# Tuning a minibinder against a putative acetyltransferase

The starting design is a 72-residue minibinder that lies against the N-terminal region of its target, a putative acetyltransferase from Clostridium ragsdalei.

Target sequence: MRAVWHVTGTVYFKGSAHIGNGTKLQVKGNLILGKNFAISANTKICCVKKIQFGDNVLIGYDCLFVDCDAHKIFNFKKEYINDNEEIIIGDRVWICTRCTILKGTNIGNDIVIAANSCIFKKIEANNAIIGGYPVKVLRKNITWQVMEDTI

Starting design: MSSSQGGLYLDENFDNLKKQGVKEITITVDGKEHVLDMRNASKDSPEAKETARLLSRLQKEGKEFKLTVKPQ

This is the structural model for those sequences.
Amino acid sequence: MRAVWHVTGTVYFKGSAHIGNGTKLQVKGNLILGKNFAISANTKICCVKKIQFGDNVLIGYDCLFVDCDAHKIFNFKKEYINDNEEIIIGDRVWICTRCTILKGTNIGNDIVIAANSCIFKKIEANNAIIGGYPVKVLRKNITWQVMEDTI
Amino acid sequence: MSSSQGGLYLDENFDNLKKQGVKEITITVDGKEHVLDMRNASKDSPEAKETARLLSRLQKEGKEFKLTVKPQ
Repeated sequence: MRAVWHVTGTVYFKGSAHIGNGTKLQVKGNLILGKNFAISANTKICCVKKIQFGDNVLIGYDCLFVDCDAHKIFNFKKEYINDNEEIIIGDRVWICTRCTILKGTNIGNDIVIAANSCIFKKIEANNAIIGGYPVKVLRKNITWQVMEDTI
Repeated sequence: MSSSQGGLYLDENFDNLKKQGVKEITITVDGKEHVLDMRNASKDSPEAKETARLLSRLQKEGKEFKLTVKPQ
């Protein structure tokens, strides 16, 4: 099954893009795909405001990207507190299987996001493995590379 | 039209987009707009096929472009 789109917004292609089987794109806002972008399979992107991927981003299987909440939350002063927030992913990022990337995520370059992680904030790191819930820096001073035939 | 794995393909999504009430699809490449009026096209019409080929080719060639989809 190839990718299914519910696009009523804009998708920017900065270069080649591979969007794997079973992937669903729901885009009302702006989705930016950097050069050499790849989703392996079965990923859902719900973009109402803005989701930006840098160059050389690899997304594994069964990931979720959501830059919005469906319902509103108010504090006791009746102030709206859960507005939509951008997702910004830098260059050379590997997002492993079953990661959940929520609004407000902002990560830098040369990052591996460990499998089954949940991220929803800015992470002050580059050249690192990050992951878990709550998200933590798991290892520093790393690089990663694509290995053909690993899956 | 089934070409290669891994992309956004208009021919496979045409009926879903029409059901969603999409009025217009614009592909912008090299500063030029290529517009498909969805209301007046079928998935087998020449203009729909031309747009599908363009979208597929741009994704494979790795050219910079944007895809804008406007609802009714």

The binder's third strand pairs with the target's backbone at Gly9, Val11 and Phe13, while its N-terminal loop hydrogen-bonds to the target's Ile19. Side chains from that loop, both helices and the third strand gather around the target's Trp5. All structures and outcomes here come from prediction, and none has been measured. Each round mutates the current lead, the best binder so far, and is compared with it.

Round 1. Q5E and Q20K alter a loop glutamine that grazes the target's His18 and Asn21, and a first-helix glutamine that packs and hydrogen-bonds against the target's His6. The predicted effect is positive, and both mutations are carried forward in the current lead. Lys20 keeps the packing without the hydrogen bond, while Glu5 brushes the target's Arg2. Opposite charges may help there, but neither mutation can be credited alone.

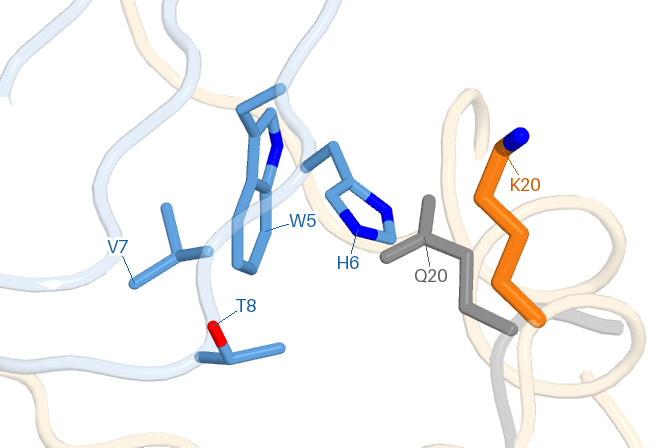
Q20K beside the target's Trp5, His6, Val7 and Thr8, with the old side chain gray, the new one orange and target residues blue. Dashes in these pictures mark polar contacts in a single prediction; only those that persist from model to model count as bonds in the text.

Round 2. M1W and G62N replace a terminal methionine with no steady target contact and a loop glycine that skims the target's Lys14, Gly15 and Ser16. The predicted effect is strongly negative. The new tryptophan packs and hydrogen-bonds with the target's Trp5, and Asn62 bonds to the target's Ser16, but the binder's Gly7 and Leu8 let go of the target's Ile19. The added bulk may displace the N-terminal loop.

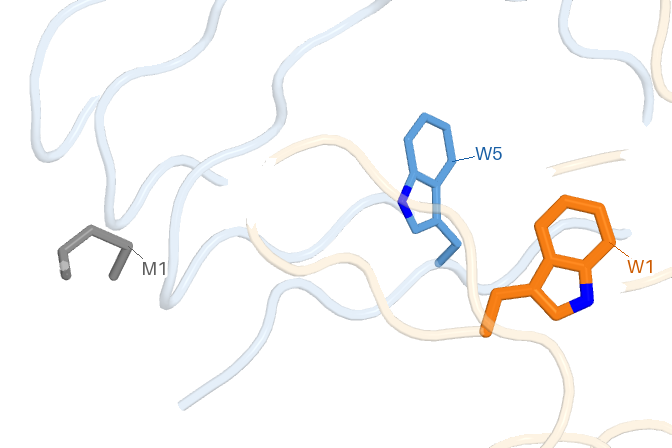
M1W near the target's Trp5, with the old binder laid onto the new pose.

Round 3. N16K changes a first-helix asparagine that only grazes the target's Trp5. The predicted effect is neutral, so the current lead stands. Lys16 makes an equally faint contact with the target's Val4, and the binder's Thr68 loses its hydrogen bond to the target's Thr10. This peripheral position seems to tolerate either polar side chain.

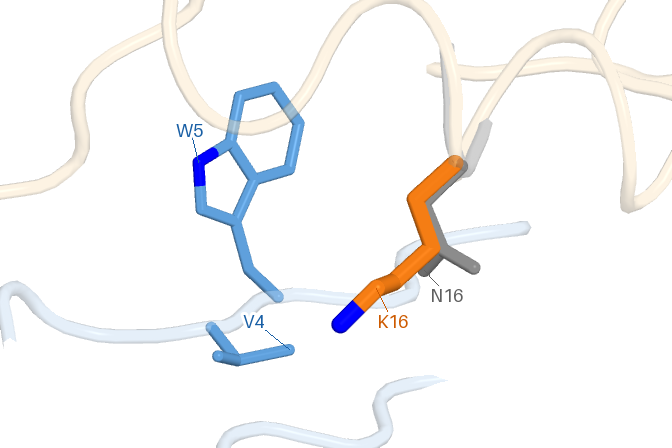
N16K with the target's Val4 and Trp5.

Round 4. L17N puts an amide in place of a first-helix leucine that packs against the target's Trp5. Here the predicted effect is negative. Asn17 hydrogen-bonds to that tryptophan's backbone but gives up the packing, and the binder's Leu8 leaves the target's Ile19 and Leu25. A polar bond is probably a poor substitute for nonpolar cover of the indole ring.

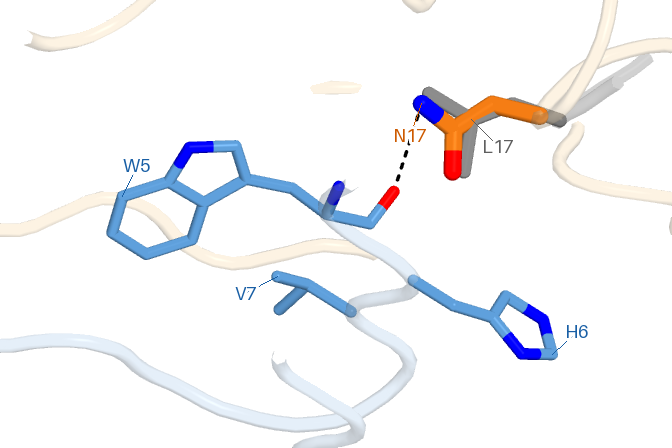
L17N with the target's Trp5, His6 and Val7.

Round 5. N13D and E64P arrive together. In the first helix, Asn13 packs on the target's Trp5 and bonds to the backbone of both it and Ala3; loop residue Glu64 forms a salt bridge with the target's Lys14. The pair has a large negative predicted effect. Asp13 keeps only the Trp5 backbone bond, and Pro64 touches the lysine without pairing with its charge. Losing either the amide's hydrogen-bond donor or the salt bridge could be responsible.

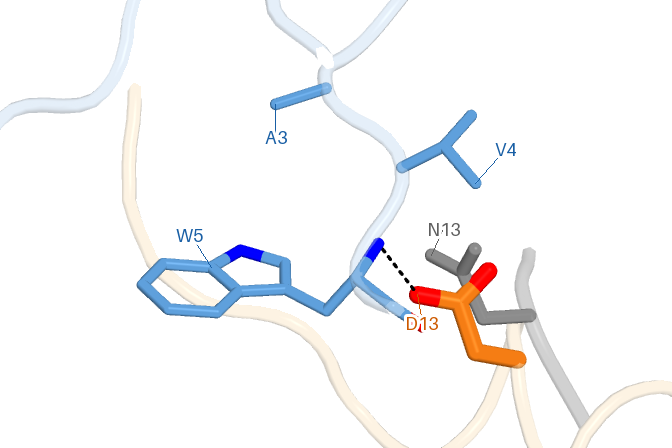
N13D with the target's Ala3, Val4 and Trp5.

Round 6. L55N changes a second-helix leucine that lightly touches the target's Trp5 in the current lead. The predicted effect is strongly negative. Asn55 has no steady target contact, and the binder's N-terminal loop detaches from the target's Ile19 and Leu25. So faint an original contact suggests that the leucine matters mainly for the binder's own packing.

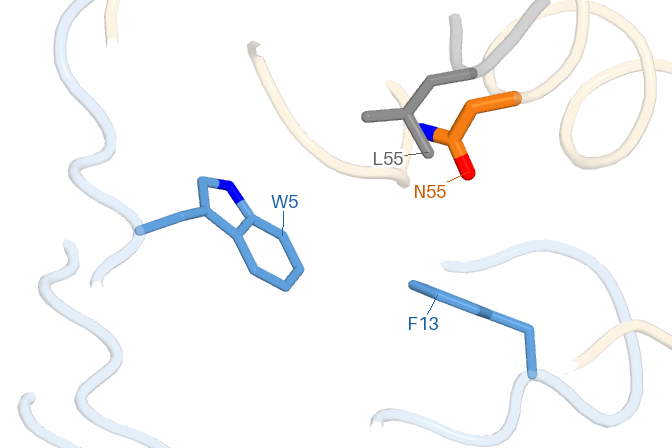
L55N with the target's Trp5 and Phe13.

Round 7. Y9L replaces a loop tyrosine that lies against the target's Arg2 and bonds through its backbone to the target's Trp5. Again the predicted effect is large and negative. Leu9 still meets the arginine, but the backbone bond disappears, as does the loop's hold on the target's Ile19 and Leu25. The aromatic ring may help shape this loop.

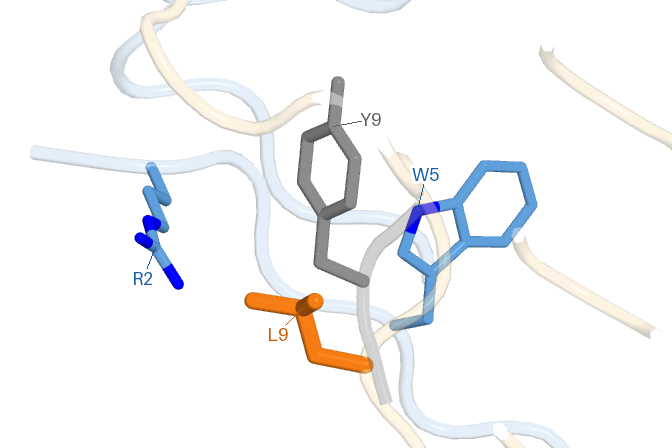
Y9L with the target's Arg2 and Trp5.

Round 8. V69E introduces a charge in the third strand, where valine packs on the target's Val7 and Thr8 and pairs with the backbone of its Gly9. The predicted effect is sharply negative. The pose shifts, and Glu69 pairs with the target's Val7 instead, also touching its His6. A carboxylate probably suits this largely nonpolar spot poorly and disturbs the strand alignment.

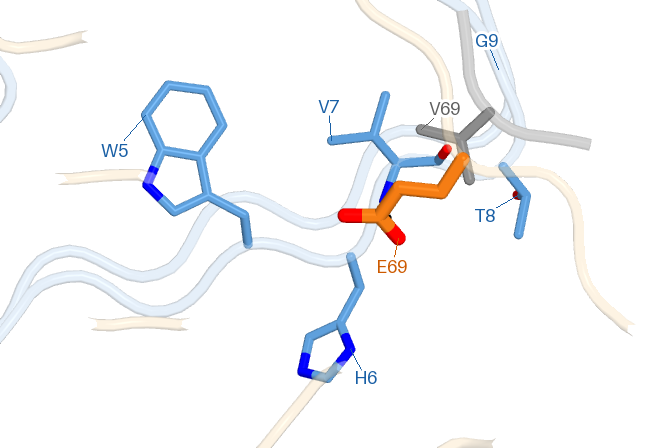
V69E with the target's Trp5, His6, Val7, Thr8 and Gly9.

Round 9. L10Q swaps out a first-helix leucine that rests on the target's Trp5. The change has a negative predicted effect. In a shifted pose, Gln10 lies against the target's Arg2 instead. As at binder position 17, a polar replacement seems to weaken the hydrophobic cluster around the tryptophan.

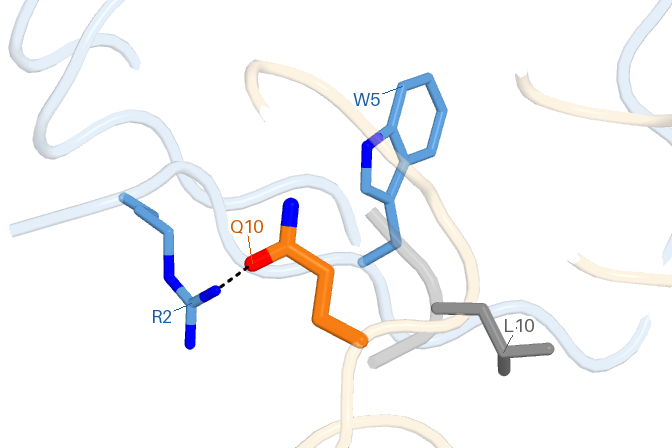
L10Q with the target's Arg2 and Trp5.

Round 10. D11E lengthens a first-helix residue with no steady target contact, and F65Y adds a hydroxyl to a third-strand residue that packs and pairs with the target's Phe13. Together their predicted effect is negative. Glu11 stays clear of the target and Tyr65 keeps the old contacts, yet the pose moves and the binder's N-terminal loop leaves the target's Ile19. The contacts at the mutated sites do not explain the result.

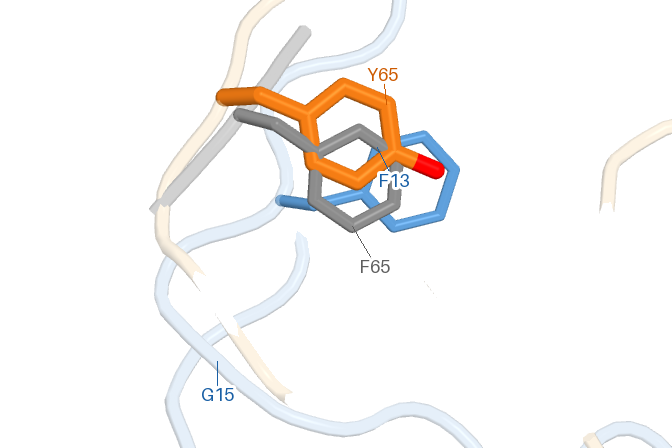
F65Y with the target's Phe13 and Gly15.

Round 11. L8I alters the loop leucine that packs among the target's Trp5, Ile19 and Leu25. The predicted effect is negative. Ile8 trades the target's Ile19 for its Phe13, and the binder's Leu10 comes off the tryptophan. Since leucine and isoleucine are isomers, shape probably matters here as well as hydrophobicity.

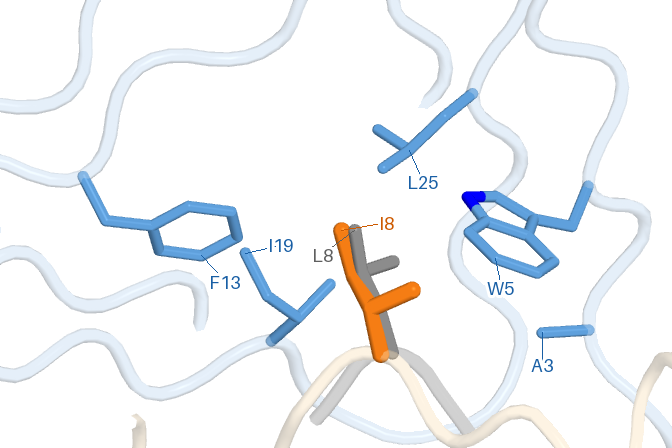
L8I with the target's Ala3, Trp5, Phe13, Ile19 and Leu25.

Round 12. E12Y replaces a first-helix glutamate salt-bridged to the target's Arg2, while V69W enlarges the strand valine beside the target's Val7 and Thr8. For this pair the predicted effect is negative. Trp69 preserves the strand pairing and also reaches the target's Val11, whereas Tyr12 touches the arginine with no salt bridge. The lost charge pair or the added bulk may outweigh the extra packing.

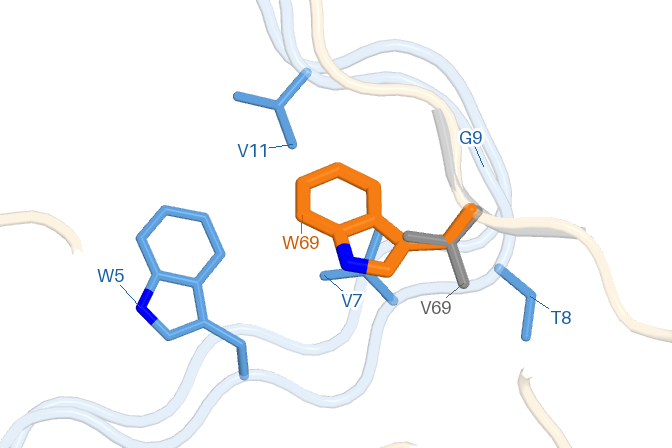
V69W with the target's Trp5, Val7, Thr8, Gly9 and Val11.

Round 13. L55M returns to the second-helix leucine at the fringe of the target's Trp5. The predicted effect is negative, though less so than with asparagine. Met55 does pack on the tryptophan, but hydrogen bonds to the target's Ala3, Thr10 and Ala17 are lost elsewhere. Both substitutions fit the idea that leucine supports the binder's shape.

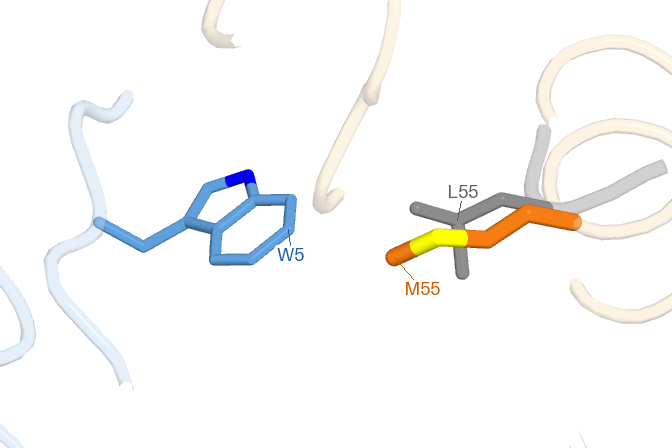
L55M with the target's Trp5.

Round 14. Q59E changes a second-helix glutamine whose backbone bonds to the target's Ala17, and K66G removes a third-strand side chain lying across the target's Thr10 and Tyr12. The predicted effect is strongly negative. No reliable binding pose emerges, so new contacts cannot be described. Glycine often destabilizes strands, but the added charge could also contribute.

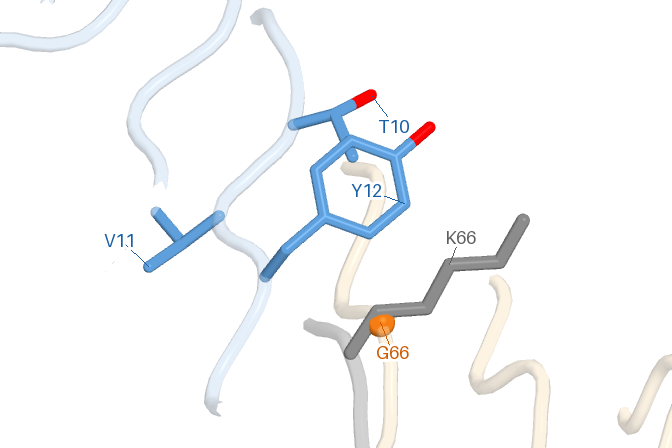
K66G with the target's Thr10, Val11 and Tyr12.

Round 15. L17F places a ring where the first-helix leucine meets the target's Trp5. The predicted effect is neutral, and the mutation is not kept. Phe17 packs on the target's Val7 instead, while the binder's Leu8 and Tyr9 lose some packing. Set beside the asparagine result, this suggests that position 17 needs a hydrophobic side chain but allows some variation in shape.

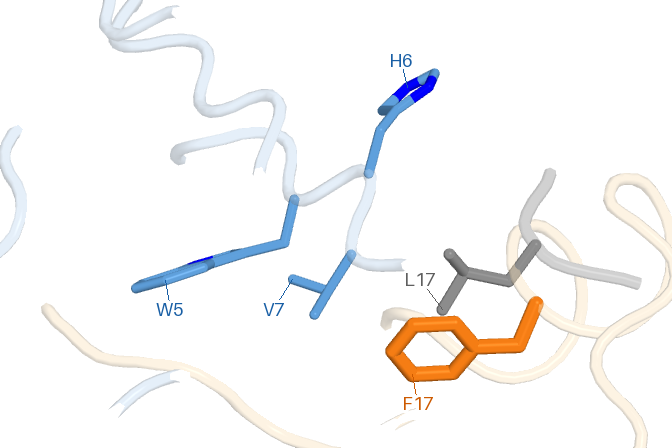
L17F with the target's Trp5, His6 and Val7.

Round 16. L8A trims the loop leucine nestled among the target's Trp5, Ile19 and Leu25, and K66N shortens the strand lysine over its Thr10 and Tyr12. The combined predicted effect is negative. The pose shifts, Ala8 merely brushes the target's Arg2, and Asn66 keeps only the Tyr12 contact. Both mutations remove packing surface, so either may account for the decline.

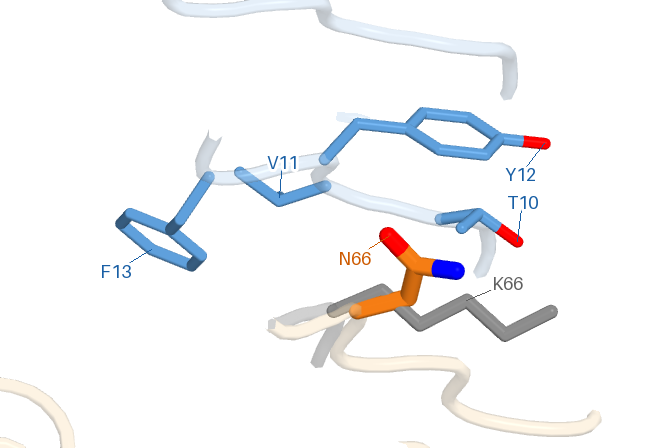
K66N with the target's Thr10, Val11, Tyr12 and Phe13.

Round 17. Y9V revisits the loop tyrosine that packs on the target's Arg2 and bonds through its backbone to the target's Trp5. A large negative effect is predicted. Val9 keeps the bond and loses the packing, the reverse of leucine. Since both fare badly, neither contact alone seems sufficient, and the tyrosine may have a structural role.

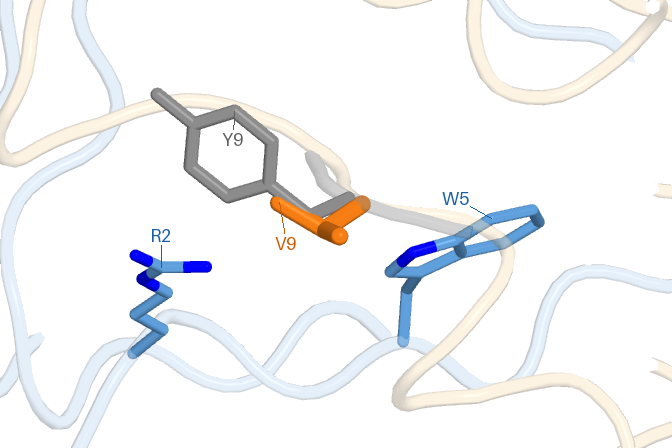
Y9V with the target's Arg2 and Trp5.

Round 18. E5W replaces the loop glutamate that grazes the target's Arg2, and N13M replaces the helix asparagine bonded to the backbone of the target's Ala3 and Trp5. The predicted effect is negative. The new tryptophan only skims the target's Ala17 and His18, while Met13 packs on the target's Trp5 without hydrogen bonds. Polar interactions appear to be traded for little useful packing, though the two mutations cannot be separated.

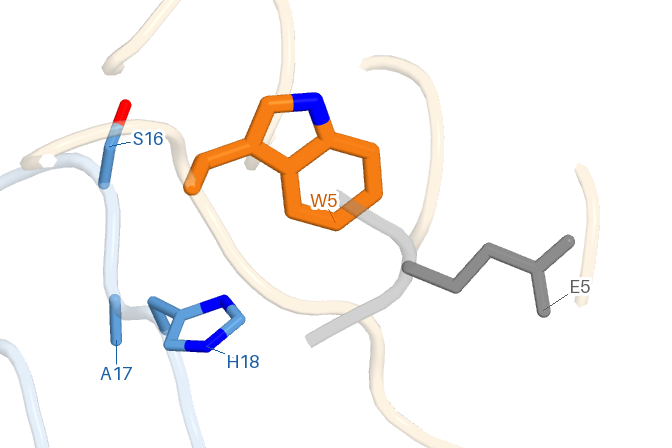
E5W near the target's Ser16, Ala17 and His18, with the old binder laid onto the new pose.

Round 19. L8F puts an aromatic ring on the loop position that contacts the target's Trp5, Ile19 and Leu25. The predicted effect is strongly positive, and this design becomes the current lead. The pose shifts so that Phe8 packs on the target's Trp5 and Val7. The binder's Gly6 now hydrogen-bonds to that tryptophan, and its Glu64 packs and bonds with the target's Tyr12, while its Gly7 and Tyr9 lose their contacts. A broad, flat ring probably fits beside the indole better than leucine, isoleucine or alanine does.

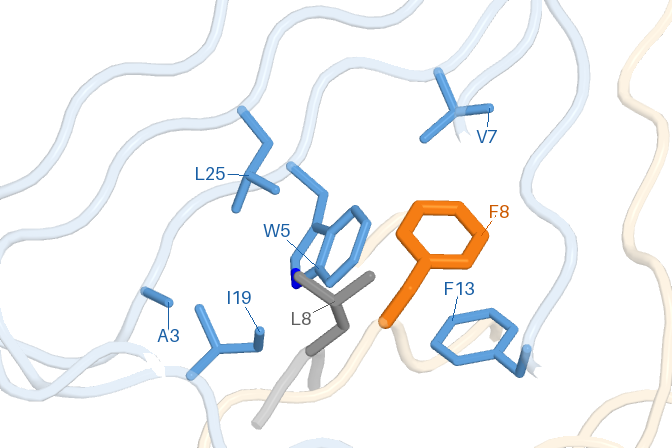
L8F with the target's Ala3, Trp5, Val7, Phe13, Ile19 and Leu25.

The best design overall carries Q5E, Q20K and L8F. It is predicted to be far better than the start, with a confidently modelled interface.

Final design: MSSSEGGFYLDENFDNLKKKGVKEITITVDGKEHVLDMRNASKDSPEAKETARLLSRLQKEGKEFKLTVKPQ

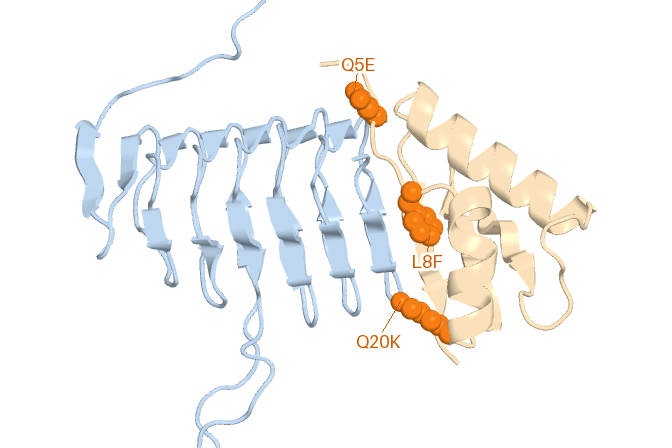
The final complex, with the target pale blue, the binder pale orange and side chains that differ from the start shown as orange spheres.

For this target, the predictions favor a paired strand and an aromatic anchor. The binder's Phe65, Leu67 and Val69 pair with the backbone of the target's Phe13, Val11 and Gly9. Along that strand, the favored design has a ring at position 65, a long side chain at 66 over the target's Thr10 and Tyr12, and an uncharged, nonpolar residue at 69. The binder's Glu64 and Pro71 flank it, meeting the target's Tyr12 and Lys14 at one end and Thr8 at the other. The anchor is phenylalanine at binder position 8, against the target's Trp5 and Val7, with the binder's Glu5 now supplying the backbone bond to the target's Ile19.

The predictions also favor keeping the binder's Tyr9, Leu10 and Leu55 and a hydrophobic residue at 17, although these were tested only before the final shift and make no steady target contact after it. They disfavor polar replacements for those leucines, aliphatic replacements for Tyr9 and a negative charge at 69. Added contacts alone are a poor guide, since several mutations gain one while the design as a whole is predicted to worsen.